# Editing a nanobody against a Rieske domain

A methionine on a strand, with isoleucines, valines and charged residues around it, marks one face of the target, a Rieske 2Fe-2S domain-containing protein from Spongiibacteraceae. The binder was a 115-residue nanobody. All structures and outcomes below are computed predictions, and none was tested by experiment.

Target sequence: MQLVIESDGKRELIETPELKPETSVQIDAFKKDLLVVKDASGEVYAIENYCPHAIQKLADGEVIGSMIKCKKHGAVFSLVDGRCIGNERIGNLNKYSVSEVDGAIIIKL

Starting nanobody: QVQLVESGGGLVQAGGSLRLSCAASGFTFGIEEEAWYRQAPGKEREWVAAIIVGGGIEKYADSVKGRFTISRDNAKNTVYLQMNSLKPEDTAVYYCYVFSQSVYWGQGTQVTVSA

Numbering runs sequentially along each chain, with no antibody scheme, and residues belong to the binder unless marked as the target's. Each candidate was made from, and compared with, the best design so far, called the parent sequence.

1. Predicted binding with E33F and F99Y worsened. The edits replaced an acid in CDR1 with an aromatic ring and added a hydroxyl in CDR3. Neither this candidate nor the starting nanobody could be placed reliably on the target, so contacts offered no explanation.

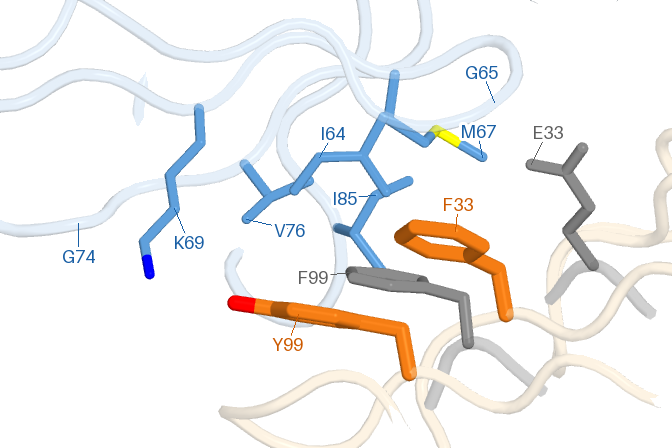
E33F and F99Y near target I64, M67 and K69, with old side chains gray, new ones orange and target residues blue. Throughout, dashed lines are the polar contacts of just the one model drawn; the text follows the consensus of the predictions, so the two can differ.

2. Per the model, E32F, E33T and K59N probably lowered affinity for the target. They removed two negative charges from CDR1 and a positive charge from CDR2. The binding mode remained uncertain, and no single edit could be blamed.

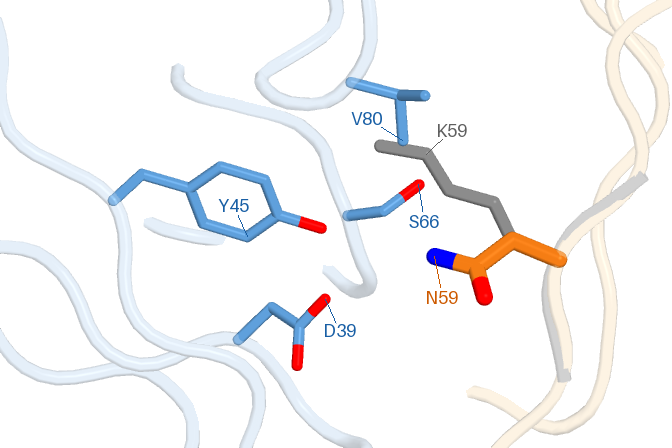
K59N near target D39 and Y45, with the old binder laid onto the new pose.

3. Computationally, the binder carrying E33S, I52L and F99L bound less favorably than the parent sequence. It had a shorter, uncharged side chain in CDR1, a shifted branch in CDR2 and one ring fewer in CDR3. Again there was no dependable structure to interpret, and the starting sequence was retained.

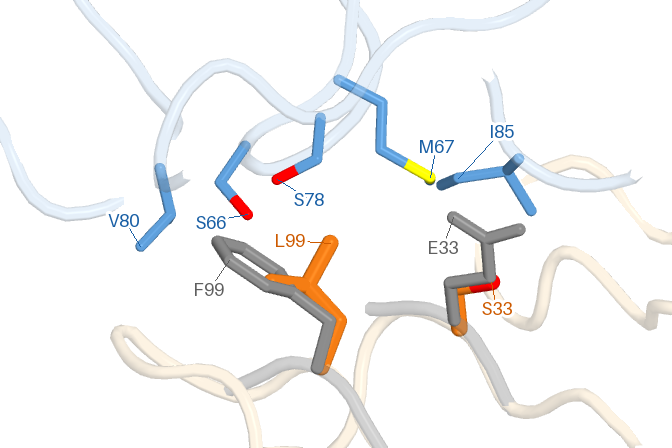
F99L and E33S near target S66, M67 and I85, with the old binder laid onto the new pose.

4. F99Y alone was flagged as probably binding far more tightly than the parent sequence. The nanobody now took a well-defined position, with Y99 lying against target I64 and M67 and hydrogen bonding to target K69. The added hydroxyl plausibly anchored the ring at the edge of this nonpolar patch. Candidate 1 differed from this one only by E33F, which implicated that edit in the earlier loss. F99Y was carried forward.

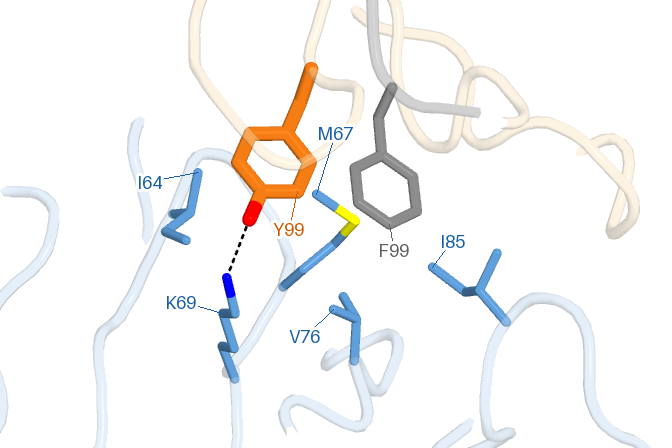
F99Y beside target I64, M67 and K69.

5. Under I57L and Y99F, predicted affinity moved sharply downward. In the parent sequence, I57 in CDR2 rested on target V80 and D81, but the candidate had no reliable placement. Removing the hydroxyl that reached target K69 was the likelier cause, although I57L was not tested separately.

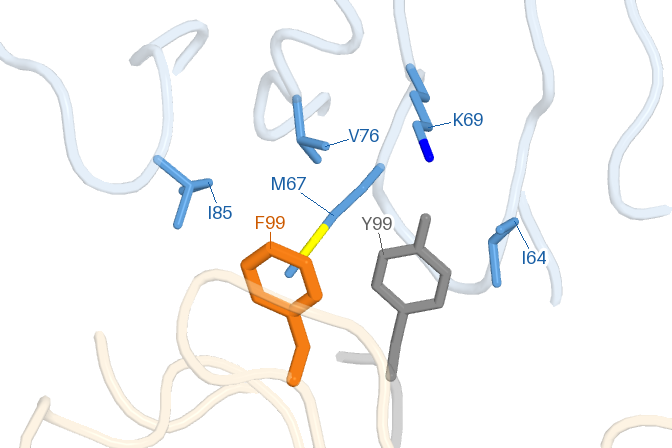
Y99F beside target I64, M67 and K69.

6. Modelled binding with Y99F and Q101G worsened greatly. Q101 in CDR3 had only grazed target K69, whereas Y99 had hydrogen bonded to it. The binding mode again became uncertain, and the missing hydroxyl was the common suspect, though glycine might also have loosened the loop.

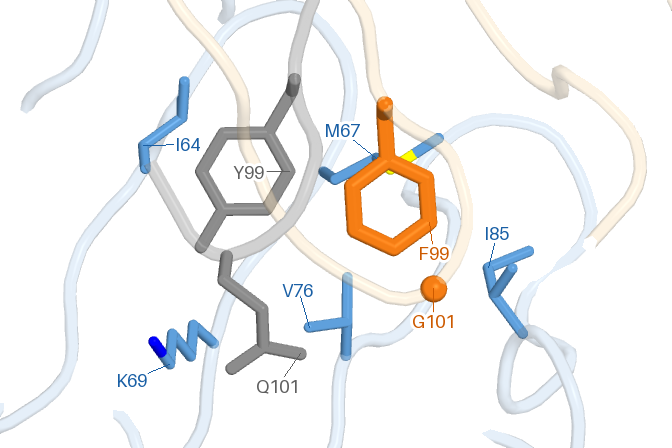
Y99F and Q101G with target I64, M67 and K69.

7. According to the model, I57N, Y97H and Y99I probably lowered affinity by a wide margin. The edits put a polar amide where I57 had met target V80 and D81, and removed two CDR3 tyrosines. Y97 had lightly touched target E22, I64 and G65, while Y99 had supplied both packing and a hydrogen bond. No trustworthy complex emerged, and the effects could not be separated.

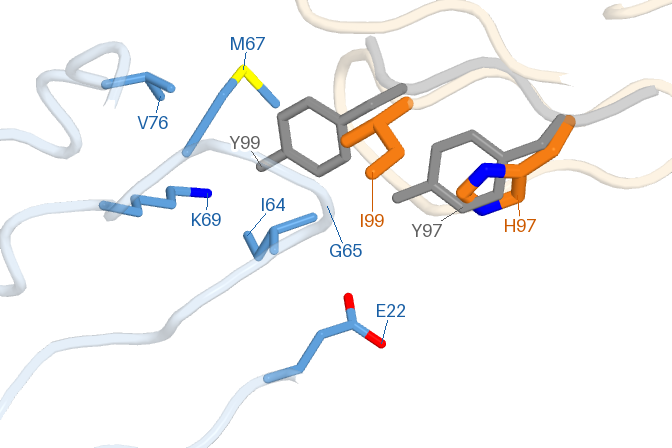
Y99I and Y97H near target E22, I64 and M67, with the candidate laid onto the earlier pose.

8. In the computation, the binder carrying E32L bound more favorably than the parent sequence. E32 in CDR1 had lain against target M67 and I85, whereas L32 settled on target V76 and I85. Burying a carboxylate among nonpolar groups is costly, so leucine probably suited this surface better. E32L was carried forward.

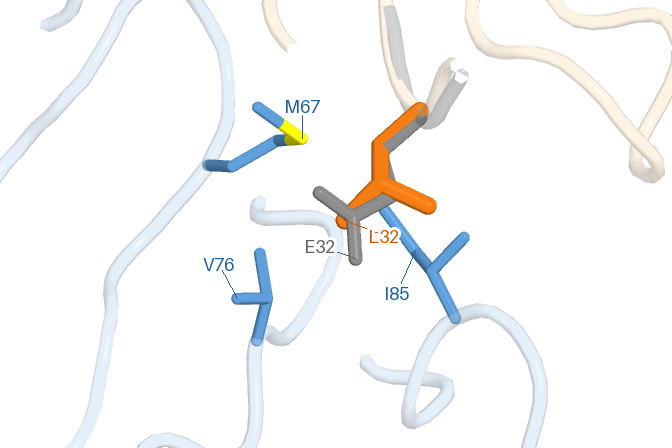
E32L beside target M67, V76 and I85.

9. The candidate with I52V, G55L and Y99F was flagged as probably binding more loosely than the parent sequence. In CDR2, I52 had packed against target V80 and I85, but the smaller V52 merely brushed target S66 and M67. L55 skimmed target S78, D81 and R83, where glycine had made no lasting contact. F99 kept the contacts with target I64 and M67, so the loss seemed to arise in CDR2.

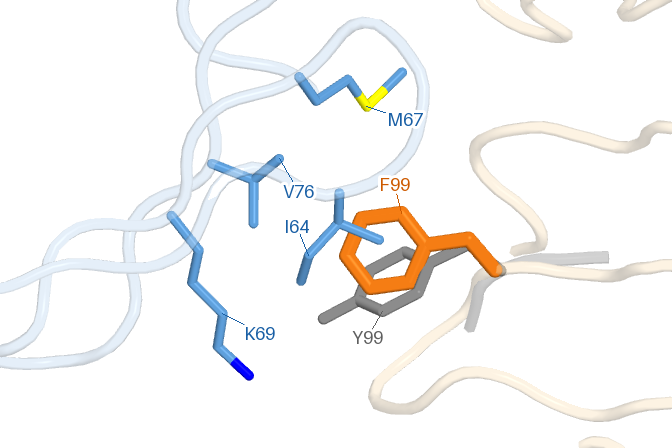
Y99F with target I64, M67, K69 and V76.

10. Under Y99F alone, predicted affinity hardly moved. Either ring rested on target I64 and M67, and in this parent sequence Y99 no longer showed a hydrogen bond to target K69. The hydroxyl that mattered so much in candidate 4 had apparently become dispensable once L32 was present. The parent sequence kept Y99.

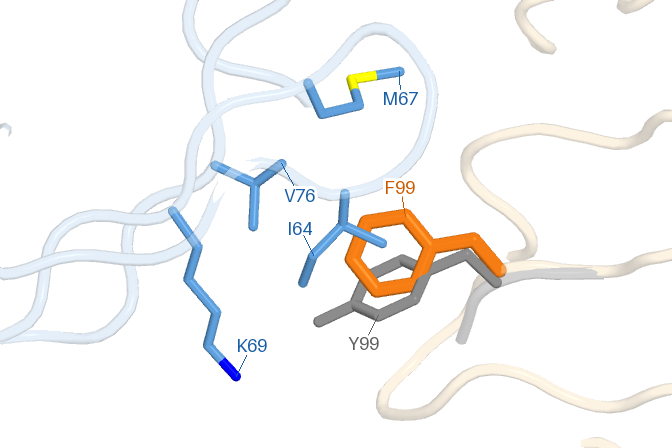
Y99F near target I64 and M67.

11. Predicted binding with G54H and G55L improved. Neither CDR2 glycine had engaged the target steadily. H54 now hydrogen bonded to target D81 and leaned on target I85, while L55 covered target V80 and D81. These gains evidently outweighed L32 losing touch with target V76, and I52 and I57 with target V80. Neither edit could be credited alone, and both were carried forward.

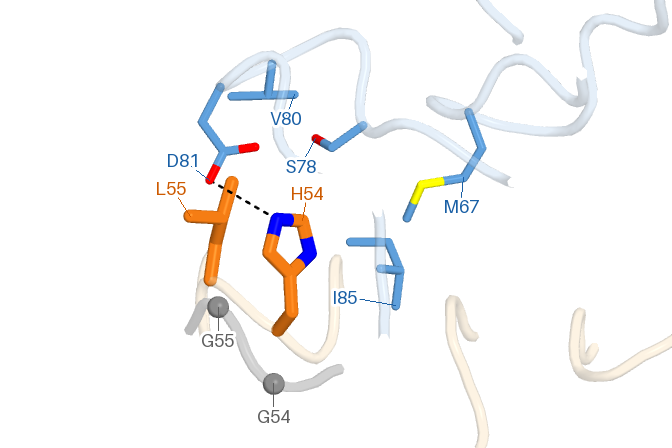
G54H and G55L beside target V80, D81 and I85.

12. Per the model, Y99T probably lowered affinity severely. Tyrosine had covered target I64 and M67, whereas threonine scarcely reached the methionine and was perhaps too small and polar for the patch. The interface also shifted. E33 gained contact with target M67, and Y37 hydrogen bonded to target E22 and the backbone of target G65. However, H54 left target I85, and K59 lost its salt bridge to target E43.

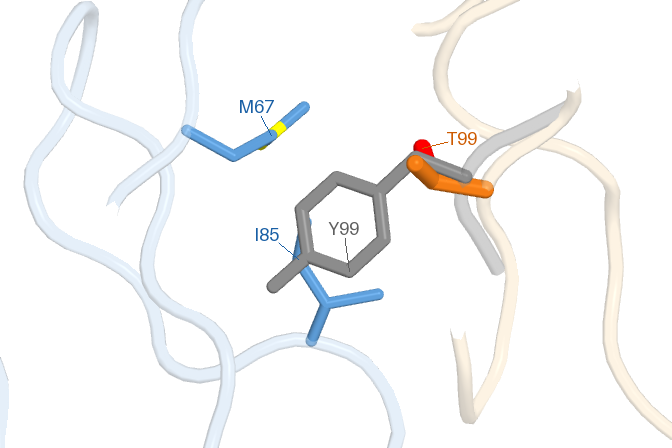
Y99T near target M67 and I85, with the old binder laid onto the new pose.

13. Computationally, the binder carrying K59L, Y97L and Y99I bound far less favorably than the parent sequence. K59 had formed salt bridges with target D39 and E43 and a hydrogen bond with target S41, none of which a leucine side chain can make. That loss was a plausible cause, but both tyrosines near target I64 changed too, and the candidate could not be positioned with confidence.

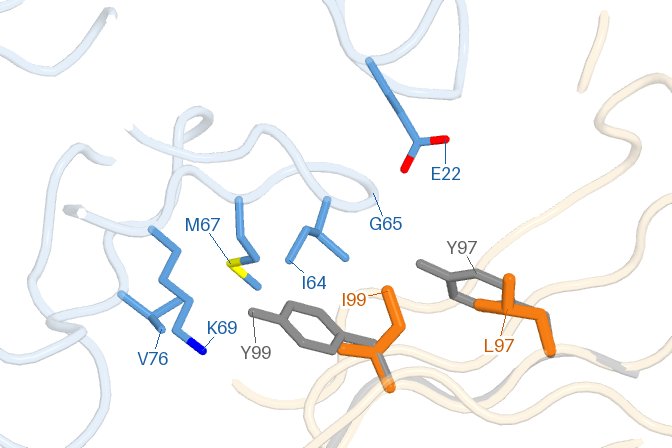
Y99I and Y97L near target E22, I64 and M67, with the candidate laid onto the earlier pose.

14. The combination of L32E, H54G and Y99F was flagged as probably binding far more loosely than the parent sequence. E32 still met target I85, and F99 still met target I64 and M67. However, G54 gave up the histidine's hold on target D81 and I85, and L55 slipped off target V80. New packing of E33, I52 and I57 on target M67, I85 and V80, respectively, did not compensate. The missing histidine and the restored charge were the likelier causes.

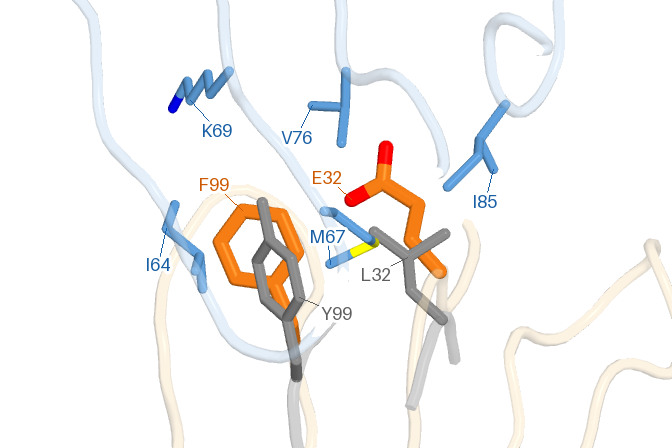
Y99F and L32E with target I64, M67 and I85.

15. Under Q101G, computed affinity stayed about level. Glutamine and glycine each made only glancing contact with target K69, suggesting that this side chain contributed little. The parent sequence kept Q101.

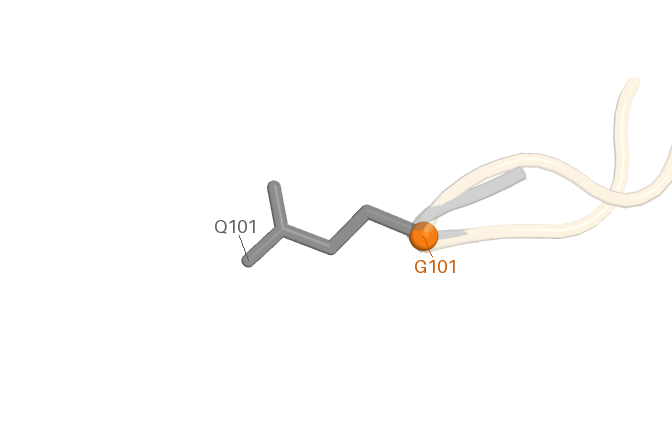
Q101G, with no target residue close enough to be drawn.

16. Predicted binding with I52V, I57L and Y99V improved. I52 had rested on target S66, while V52 only brushed target S66 and M67. L57 reached target V80, where I57 had no longer made steady contact. V99 kept target I64 but gave up target M67. Elsewhere, L32 regained target V76, and Y97 hydrogen bonded to target E22 and the backbone of target G65. A compact residue at 99 that, unlike threonine, was wholly nonpolar may have let its neighbors settle closer, although no edit was isolated. All three were kept.

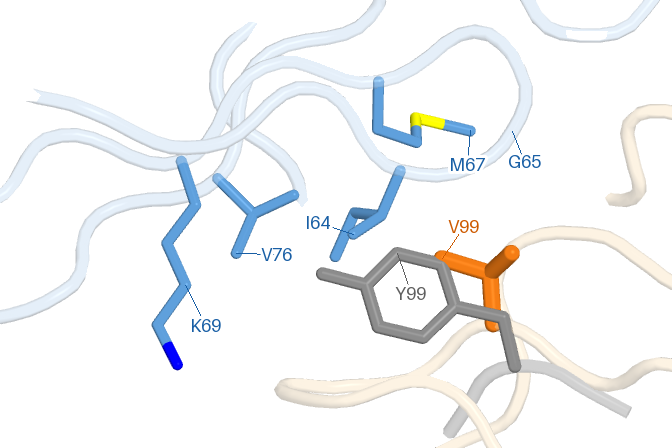
Y99V beside target I64, G65 and M67.

Candidate 16 was the best design overall and was predicted to bind far better than the starting nanobody. It differed from the start by E32L, I52V, G54H, G55L, I57L and F99V, and its interface was modelled with confidence.

Final sequence: QVQLVESGGGLVQAGGSLRLSCAASGFTFGILEEAWYRQAPGKEREWVAAIVVHLGLEKYADSVKGRFTISRDNAKNTVYLQMNSLKPEDTAVYYCYVVSQSVYWGQGTQVTVSA

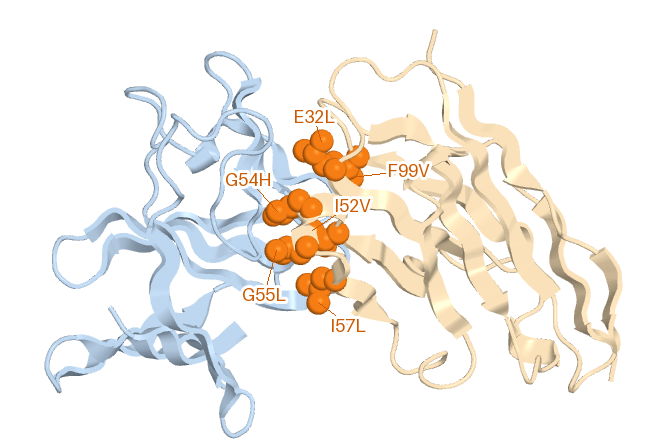
The whole final complex, with the target pale blue, the binder pale orange and side chains that differ from the start as orange spheres.

The predictions favored a binder that covered the target's nonpolar patches. Leucine at 32 lay on target V76 and I85, leucines at 55 and 57 on target V80, and valines at 99 and 103 on target I64. Framework W47 added packing against target A40 and S41.

Around those patches, the predictions favored matched polar partners. H54 hydrogen bonded to target D81, E33 to target S66, Y97 to target E22 and G65, and the backbone of Q101 to target K69. K59 supplied a positive charge for target D39 and hydrogen bonds for target S41 and Y45.

Position 99 depended on its surroundings. Tyrosine was strongly preferred over phenylalanine at first, the two were comparable once L32 was present, and valine served alongside V52 and L57. The predictions argued against threonine at 99, glutamate at 32 and phenylalanine at 33. Less directly, because those edits came in groups, they also argued against giving up H54, K59 or Y97.